The site on this HicA-family addiction module toxin, from a Microgenomates-group bacterium, posed a problem of mixed chemistry. A lysine-rich helix lies beside a short loop and a sheet, so a binder has to accommodate positive charges, the greasy stems that carry them, and exposed backbone groups that need hydrogen-bond partners. All structures and binding effects described here were computed, and none was measured in a laboratory.

Target: MPKIPIVSAHKLIKVLKKKGFTLDHVSGSHHIFYHPEGKLRASVPVHKGRDLGKGITLSILKDAKITPEEFTKLLSN

Starting nanobody: QVQLVESGGGLVRPGGSLRLSCAASGSSISDYTMGWYRQAPGKQRELVARINEYNYAYYADSVKGRFTISRDNAKNAVYLQMNSLKPEDTAVYYCNANLDLYPEANYWGQGTQVTVSS

The predicted pose of the binder on its target:
């Protein structure tokens, strides 16, 4: 498993937005992000007071075509 | 908590230009995704352009290359520069502000009319 930090949905959403994703809509607890130019979608579960699991974080990054290394760099900026 | 007021609409001939302004008050727009939408008579409101807090801008295919969205967080304002206007651009244009984590934080202006006609 790639090494990534455990993060909140808020921090993951910030990384998505730094990569040009924008909120498309909300479905239940999931905030659906879309990148029009890449036709990419990322579904982020948002639960107050909870960090995301590493597995779901990696799955979201894969859907967004963001590498774990890129994710770590964008978190620190 | 954000109030949005659009201005700059009017009547213009095909091929002309207009610049729309959206003045925000009540809260800073610095954390908001800002957008312009339009609604023509008998049609649903449609996205024209959006710009997020990191200055990534997105455009509907019908306006790409002709319209430019920009934001000025220091003036708490968003703009839409509309060039090469066509009769099909005739609509009421609405400013929108949205927070991604708080879907209830979705605010609209009252709109400004743009009419492109000979």
């Amino acid at each position: 498993m790639p090494k990534i930090p455990i993060v909140s949905a808020h921090k993951l959403i910030k990384v998505l937005k730094k990569k040009g994703f924008t909120l498309d809509h909300v479905s239940g607890s999931h905030h659906i992000f879309y990148h029009p130019e890449g036709k990419l979608r990322a579904s982020v579960p948002v639960h107050k007071g909870r960090d995301l699991g590493k597995g779901i974080t990696l799955s979201i990054l894969k859907d967004a075509k963001i590498t774990p290394e890129e994710f770590t760099k964008l978190l620190s900026n | 908590q954000v109030q949005l007021v659009e201005s700059g609409g009017g009547l213009v001939r095909p091929g002309g230009s207009l610049r729309l302004s959206c003045a925000a008050s009540g809260s800073s727009i610095s954390d908001y995704t800002m957008g312009w939408y339009r609604q023509a008579p008998g049609k649903q409101r449609e996205l024209v352009a959006r710009i997020n807090e990191y200055n990534y801008a997105y455009y509907a295919d019908s306006v790409k290359g002709r319209f430019t969205i920009s934001r000025d967080n220091a003036k708490n304002a968003v703009y839409l520069q509309m060039n090469s206007l066509k009769p099909e651009d005739t609509a009421v244009y609405y400013c929108n502000a949205n927070l991604d984590l708080y879907p209830e934080a979705n605010y609209w202006g009252q709109g400004t009319q743009v009419t492109v006609s000979s």

Numbering runs sequentially along each chain, without an antibody numbering scheme. In the starting model, the nanobody's CDR2 met the target's K17 to G20, T22, L23 and P36, while CDR3 reached H10, I13, K17 and the sheet. Every substitution was made in the nanobody, on the best design so far, which I call the template.

## Step 1: Y54S+N98V

Carrying Y54S+N98V, the nanobody was predicted to bind more weakly than the template. Y54 in CDR2 had rested against the target's K17 and K18, whereas N98 in CDR3 only grazed the target's L23. Serine offers little surface to cover lysine stems, which may explain the loss, but the variant could not be placed reliably on the target.

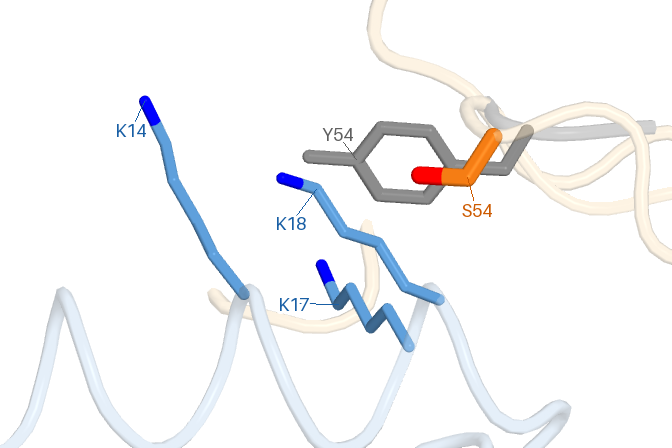
Y54S near the target's K14, K17 and K18, with the old side chain gray, the new one orange and target residues blue. In every panel, a dashed line is a polar contact in that particular model; a bond that most other predictions lack is treated as absent in the text.

## Step 2: N52D+Y56F

The computed verdict on N52D+Y56F was a loss. In CDR2, N52 had hydrogen-bonded to the target's K17 backbone, and Y56 to the K18 backbone while lying along K18, K19 and G20. Each substitution removed a side-chain hydrogen-bond donor. That is a plausible cost, though without a trustworthy pose I could not tell which mattered.

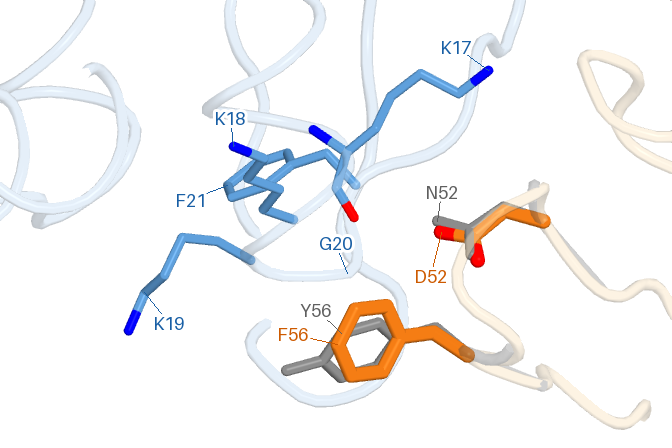
N52D+Y56F, laid onto the earlier design's pose, with target residues K17 to F21.

## Step 3: Y54K+L101I

The Y54K+L101I variant looked like a poorer binder in the prediction, and its position was uncertain. Lysine replaced the ring beside the target's K17 and K18, where I would expect charge repulsion. L101 in CDR3 had touched the target's H10, I13 and V46, and the effect of reshaping it could not be separated out.

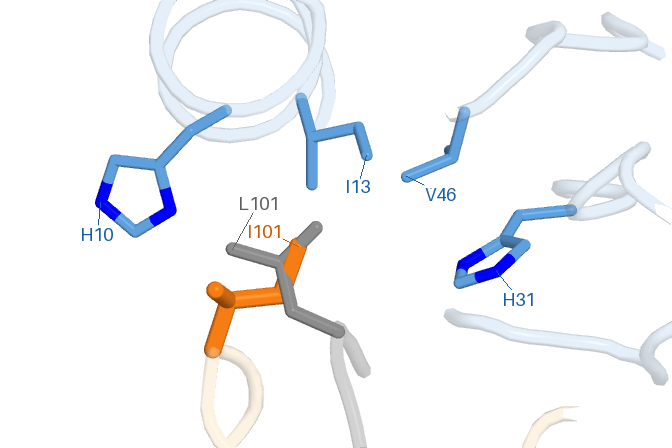
L101I with the target's H10, I13, H31 and V46.

## Step 4: Y54W+Y58W

According to the prediction, Y54W+Y58W made the nanobody worse at holding the target. The tyrosines had covered the target's K17 and K18 and, from position 58 in CDR2, its P36. Tryptophan may have been too bulky at either place, but no dependable pose emerged to show it.

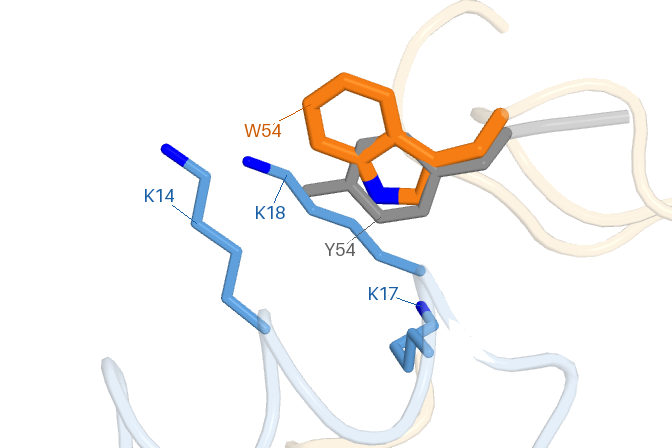
Y54W with the target's K14, K17 and K18.

## Step 5: Y54F+N98R

With Y54F+N98R, the nanobody was probably a stronger binder, and this variant became the template. F54 kept the tyrosine's contacts with the target's K17 and K18. R98 went beyond asparagine's glancing contact, hydrogen-bonding to the target's T22 and L23 backbone. Arginine's reach seemed the likelier source of the gain, although it was not tested alone.

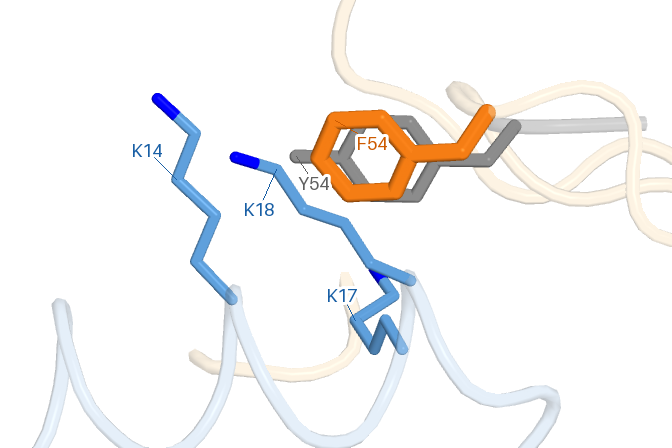
Y54F with the target's K14, K17 and K18.

## Step 6: N52T+D100E

For N52T+D100E, the predicted result was a large loss. N52 had bonded to the target's K17 backbone. D100 in CDR3 had formed a salt bridge with K17 while nestling against that lysine, L23 and F33. Glutamate keeps the charge but adds a methylene, which might fit badly there. The new contacts could not be established.

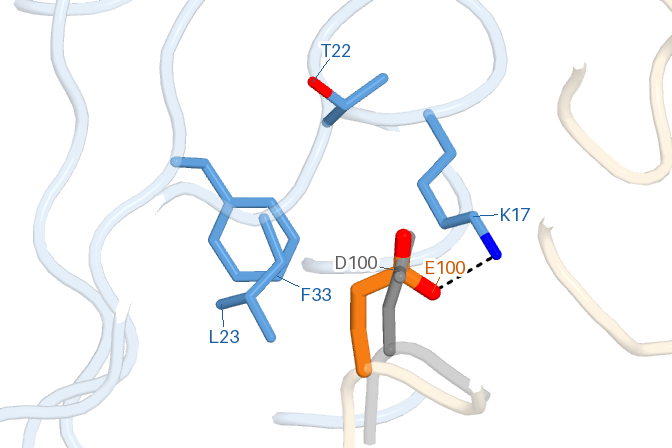
D100E with the target's K17, T22, L23 and F33.

## Step 7: Y58L+L101I

The modelled Y58L+L101I variant looked neither better nor worse, so the template stayed. L58 still touched the target's P36. I101 kept the target's H10 and V46 and added I13, while the backbone hydrogen bond from position 101 to H31 disappeared. In this pose, similar nonpolar contacts apparently sufficed.

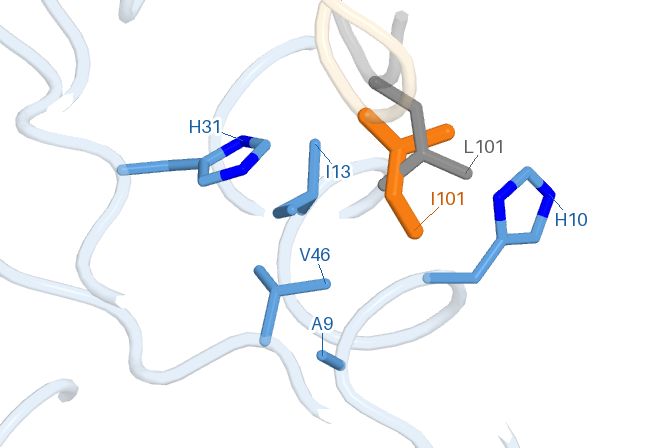
L101I with the target's A9, H10, I13, H31 and V46.

## Step 8: F54Y+D100E

The prediction had F54Y+D100E holding the target less well, with no reliable pose. Tyrosine and phenylalanine had both sat comfortably on the target's K17 and K18, so my suspicion fell on lengthening the acid that paired with K17.

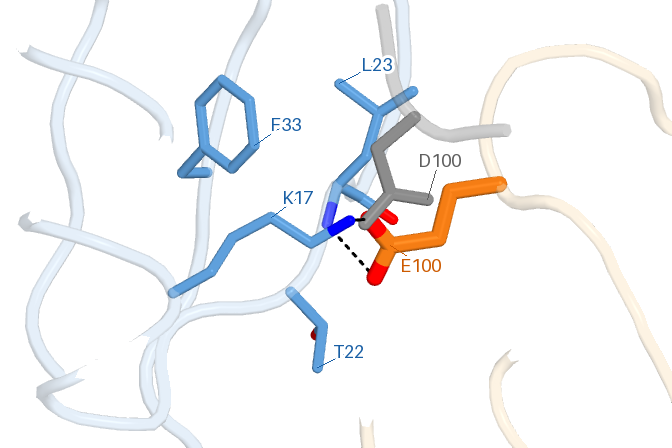
D100E with the target's K17, T22, L23 and F33.

## Step 9: N52T+F54Y

Carrying N52T+F54Y, the nanobody was predicted to bind far more strongly, and it became the template. Y54 still covered the target's K17 and K18. T52 gave up the hydrogen bond to the K17 backbone and merely brushed K17 and T22. Elsewhere, however, the nanobody's T33 in CDR1 gained a hydrogen bond to K17, and D100 gained bonds to T22 and the L23 backbone.

I inferred that the interface had settled into a better arrangement. Both substitutions had appeared in unsuccessful variants with D100E, which strengthened the case against that glutamate.

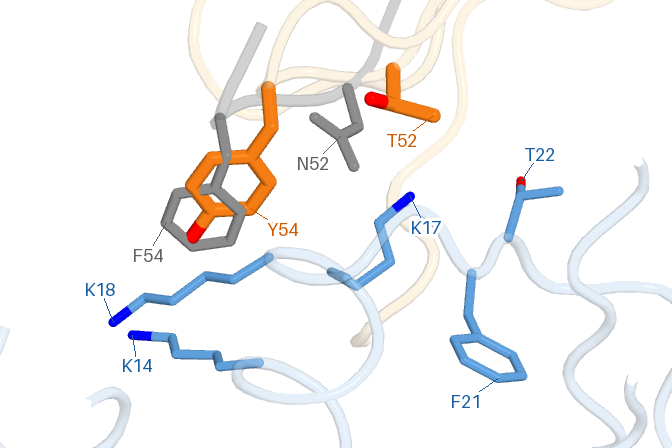
N52T+F54Y with the target's K14, K17, K18, F21 and T22.

## Step 10: Y58L+D100E

Y58L+D100E came out as a large predicted loss, and the variant could not be placed with confidence. By now Y58 hydrogen-bonded to the target's G20 backbone and touched E37 as well as P36, so leucine had more to replace than in step 7. Glutamate may also have disturbed the bonds linking D100 to the target's K17, T22 and L23.

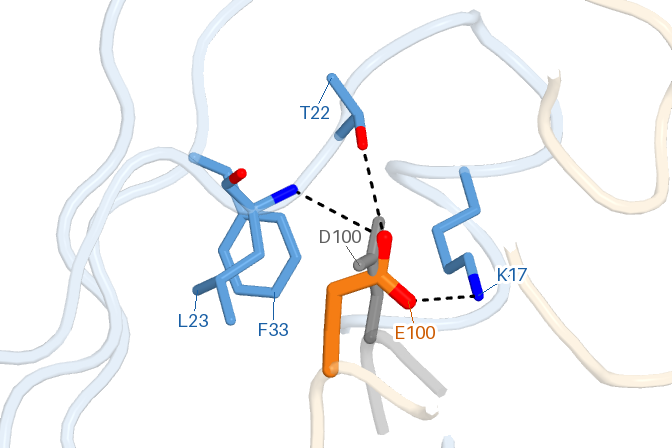
D100E with the target's K17, T22, L23 and F33.

## Step 11: D100E+P103L

The D100E+P103L variant looked like a weaker binder in the model. E100 retained the salt bridge to the target's K17 and the hydrogen bonds to T22 and L23, but no longer lay snugly against K17. In CDR3, P103 had touched the target's L23, V26 and H31, whereas leucine reached only V26.

The nanobody's E53 gained contact with K17, but its L101 lost K14 and its Y102 lost H10. The longer acid, the loss of proline's rigidity, or both may have shifted the loop.

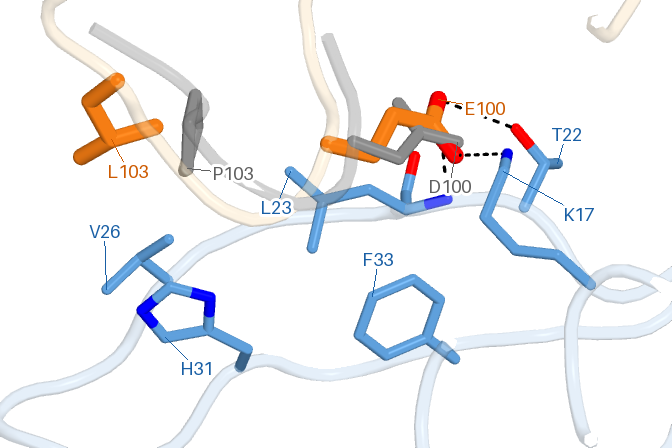
D100E+P103L with the target's K17, T22, L23, V26, H31 and F33.

## Step 12: L99D+L101I

According to the prediction, L99D+L101I improved the hold on the target, and the pair was carried into the template. Position 99 in CDR3 had no persistent target contact before or after. I101 kept the target's H10 and K14 but lost I13. These contacts did not explain the gain, though extra negative charge might suit a lysine-rich partner.

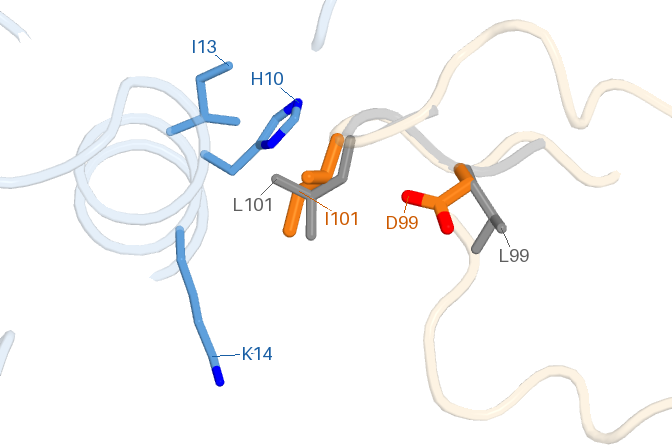
L99D+L101I with the target's H10, I13 and K14.

## Step 13: N55R+Y58L

With N55R+Y58L, the nanobody was expected to bind far more weakly. Neither residue at 55 in CDR2 engaged the target steadily. L58 kept the target's P36 but lost T22, E37 and the hydrogen bond to the G20 backbone, and the nanobody's Y56 lost its close fit against K18. Tyrosine's ring and hydroxyl probably mattered in this pose, although the added positive charge could also have hurt.

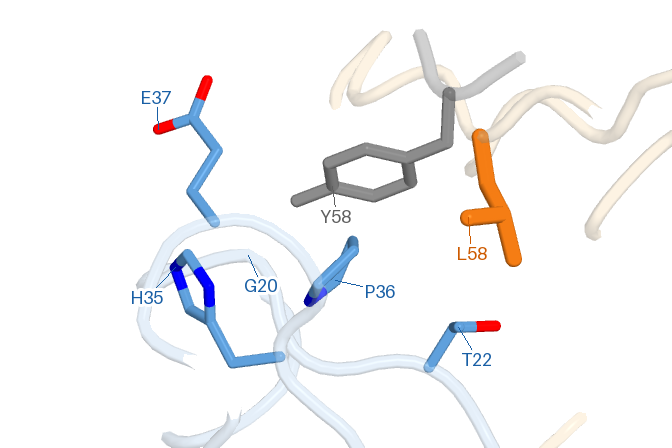
Y58L with the target's G20, T22, H35, P36 and E37.

## Step 14: Y102A+P103D

The computed verdict on Y102A+P103D was a large loss. Y102 in CDR3 had leaned on the target's H10, which alanine scarcely reached. D103 kept the target's H31 but lost L23. The pair removed nonpolar surface and a proline that probably braced the loop.

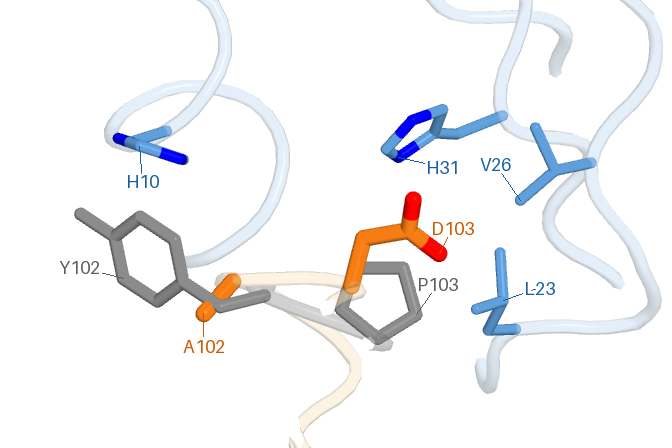
Y102A+P103D with the target's H10, L23, V26 and H31.

## Step 15: I101L+Y102D

The I101L+Y102D variant looked about level with the template in the prediction and was not adopted. D102 had no lasting contact with the target's H10. L101 kept H10 and K14 and regained I13, while the nanobody's P103 picked up V26. The ring at 102 thus seemed dispensable here, perhaps through compensation, which pointed toward the proline as the costlier loss in step 14.

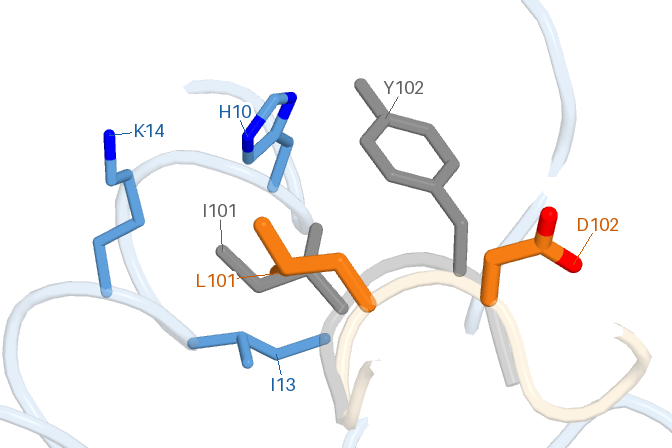
I101L+Y102D with the target's H10, I13 and K14.

## Step 16: T33D+R98W

By the prediction, T33D+R98W left the nanobody far worse at holding the target. D33 turned a hydrogen bond to the target's K17 into a salt bridge, but W98 lost arginine's bond to the L23 backbone and hardly met that residue. The nanobody's D100 also lost its bond to that backbone, and Y58 lost the target's E37.

The nanobody's R50 picked up the L23 backbone, and its E53 gained a salt bridge to K14 and closer contact with K17, evidently without compensating. Losing R98 seemed the likely cause, though crowding another acid around K17 could have contributed.

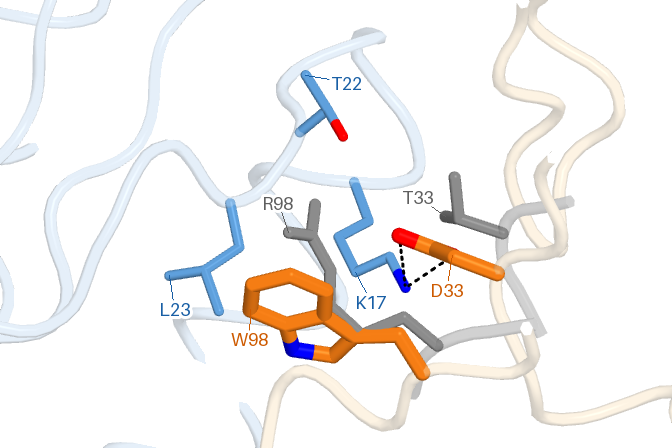
T33D+R98W with the target's K17, T22 and L23.

## What the target wanted

The best design was the template from step 12, carrying N52T+N98R+L99D+L101I. It was predicted to bind far better than the start, with a confidently modelled interface.

Final nanobody: QVQLVESGGGLVRPGGSLRLSCAASGSSISDYTMGWYRQAPGKQRELVARITEYNYAYYADSVKGRFTISRDNAKNAVYLQMNSLKPEDTAVYYCNARDDIYPEANYWGQGTQVTVSS

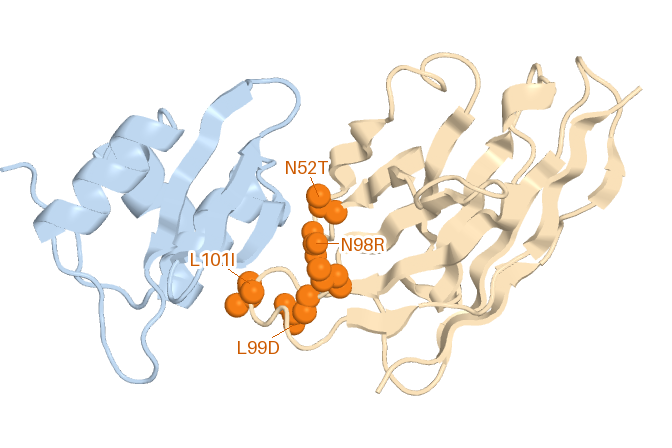
The whole final complex, with the target pale blue, the binder pale orange and side chains that differ from the start as orange spheres.

The predictions favored surrounding the target's K17 with a hydroxyl at nanobody position 33, acids at 53 and 100, and tyrosine or phenylalanine at 54 across the K17 and K18 stems. They also favored satisfying the target's exposed backbone, with Y56 at K18, Y58 at G20, and R98 and D100 at L23, while R50 bonded to T22. Leucine or isoleucine served at 101 against the target's helix, and proline at 103 against its sheet. Threonine at 52 and aspartate at 99 accompanied gains despite little or no direct contact, and position 102 seemed more forgiving.

The changes to avoid, on these predictions, were glutamate at 100, serine, lysine or tryptophan at 54, tryptophan at 98, replacing P103, and leucine at 58 once the tyrosine had engaged the target's G20. Because substitutions always came in pairs, each of these preferences remained an inference.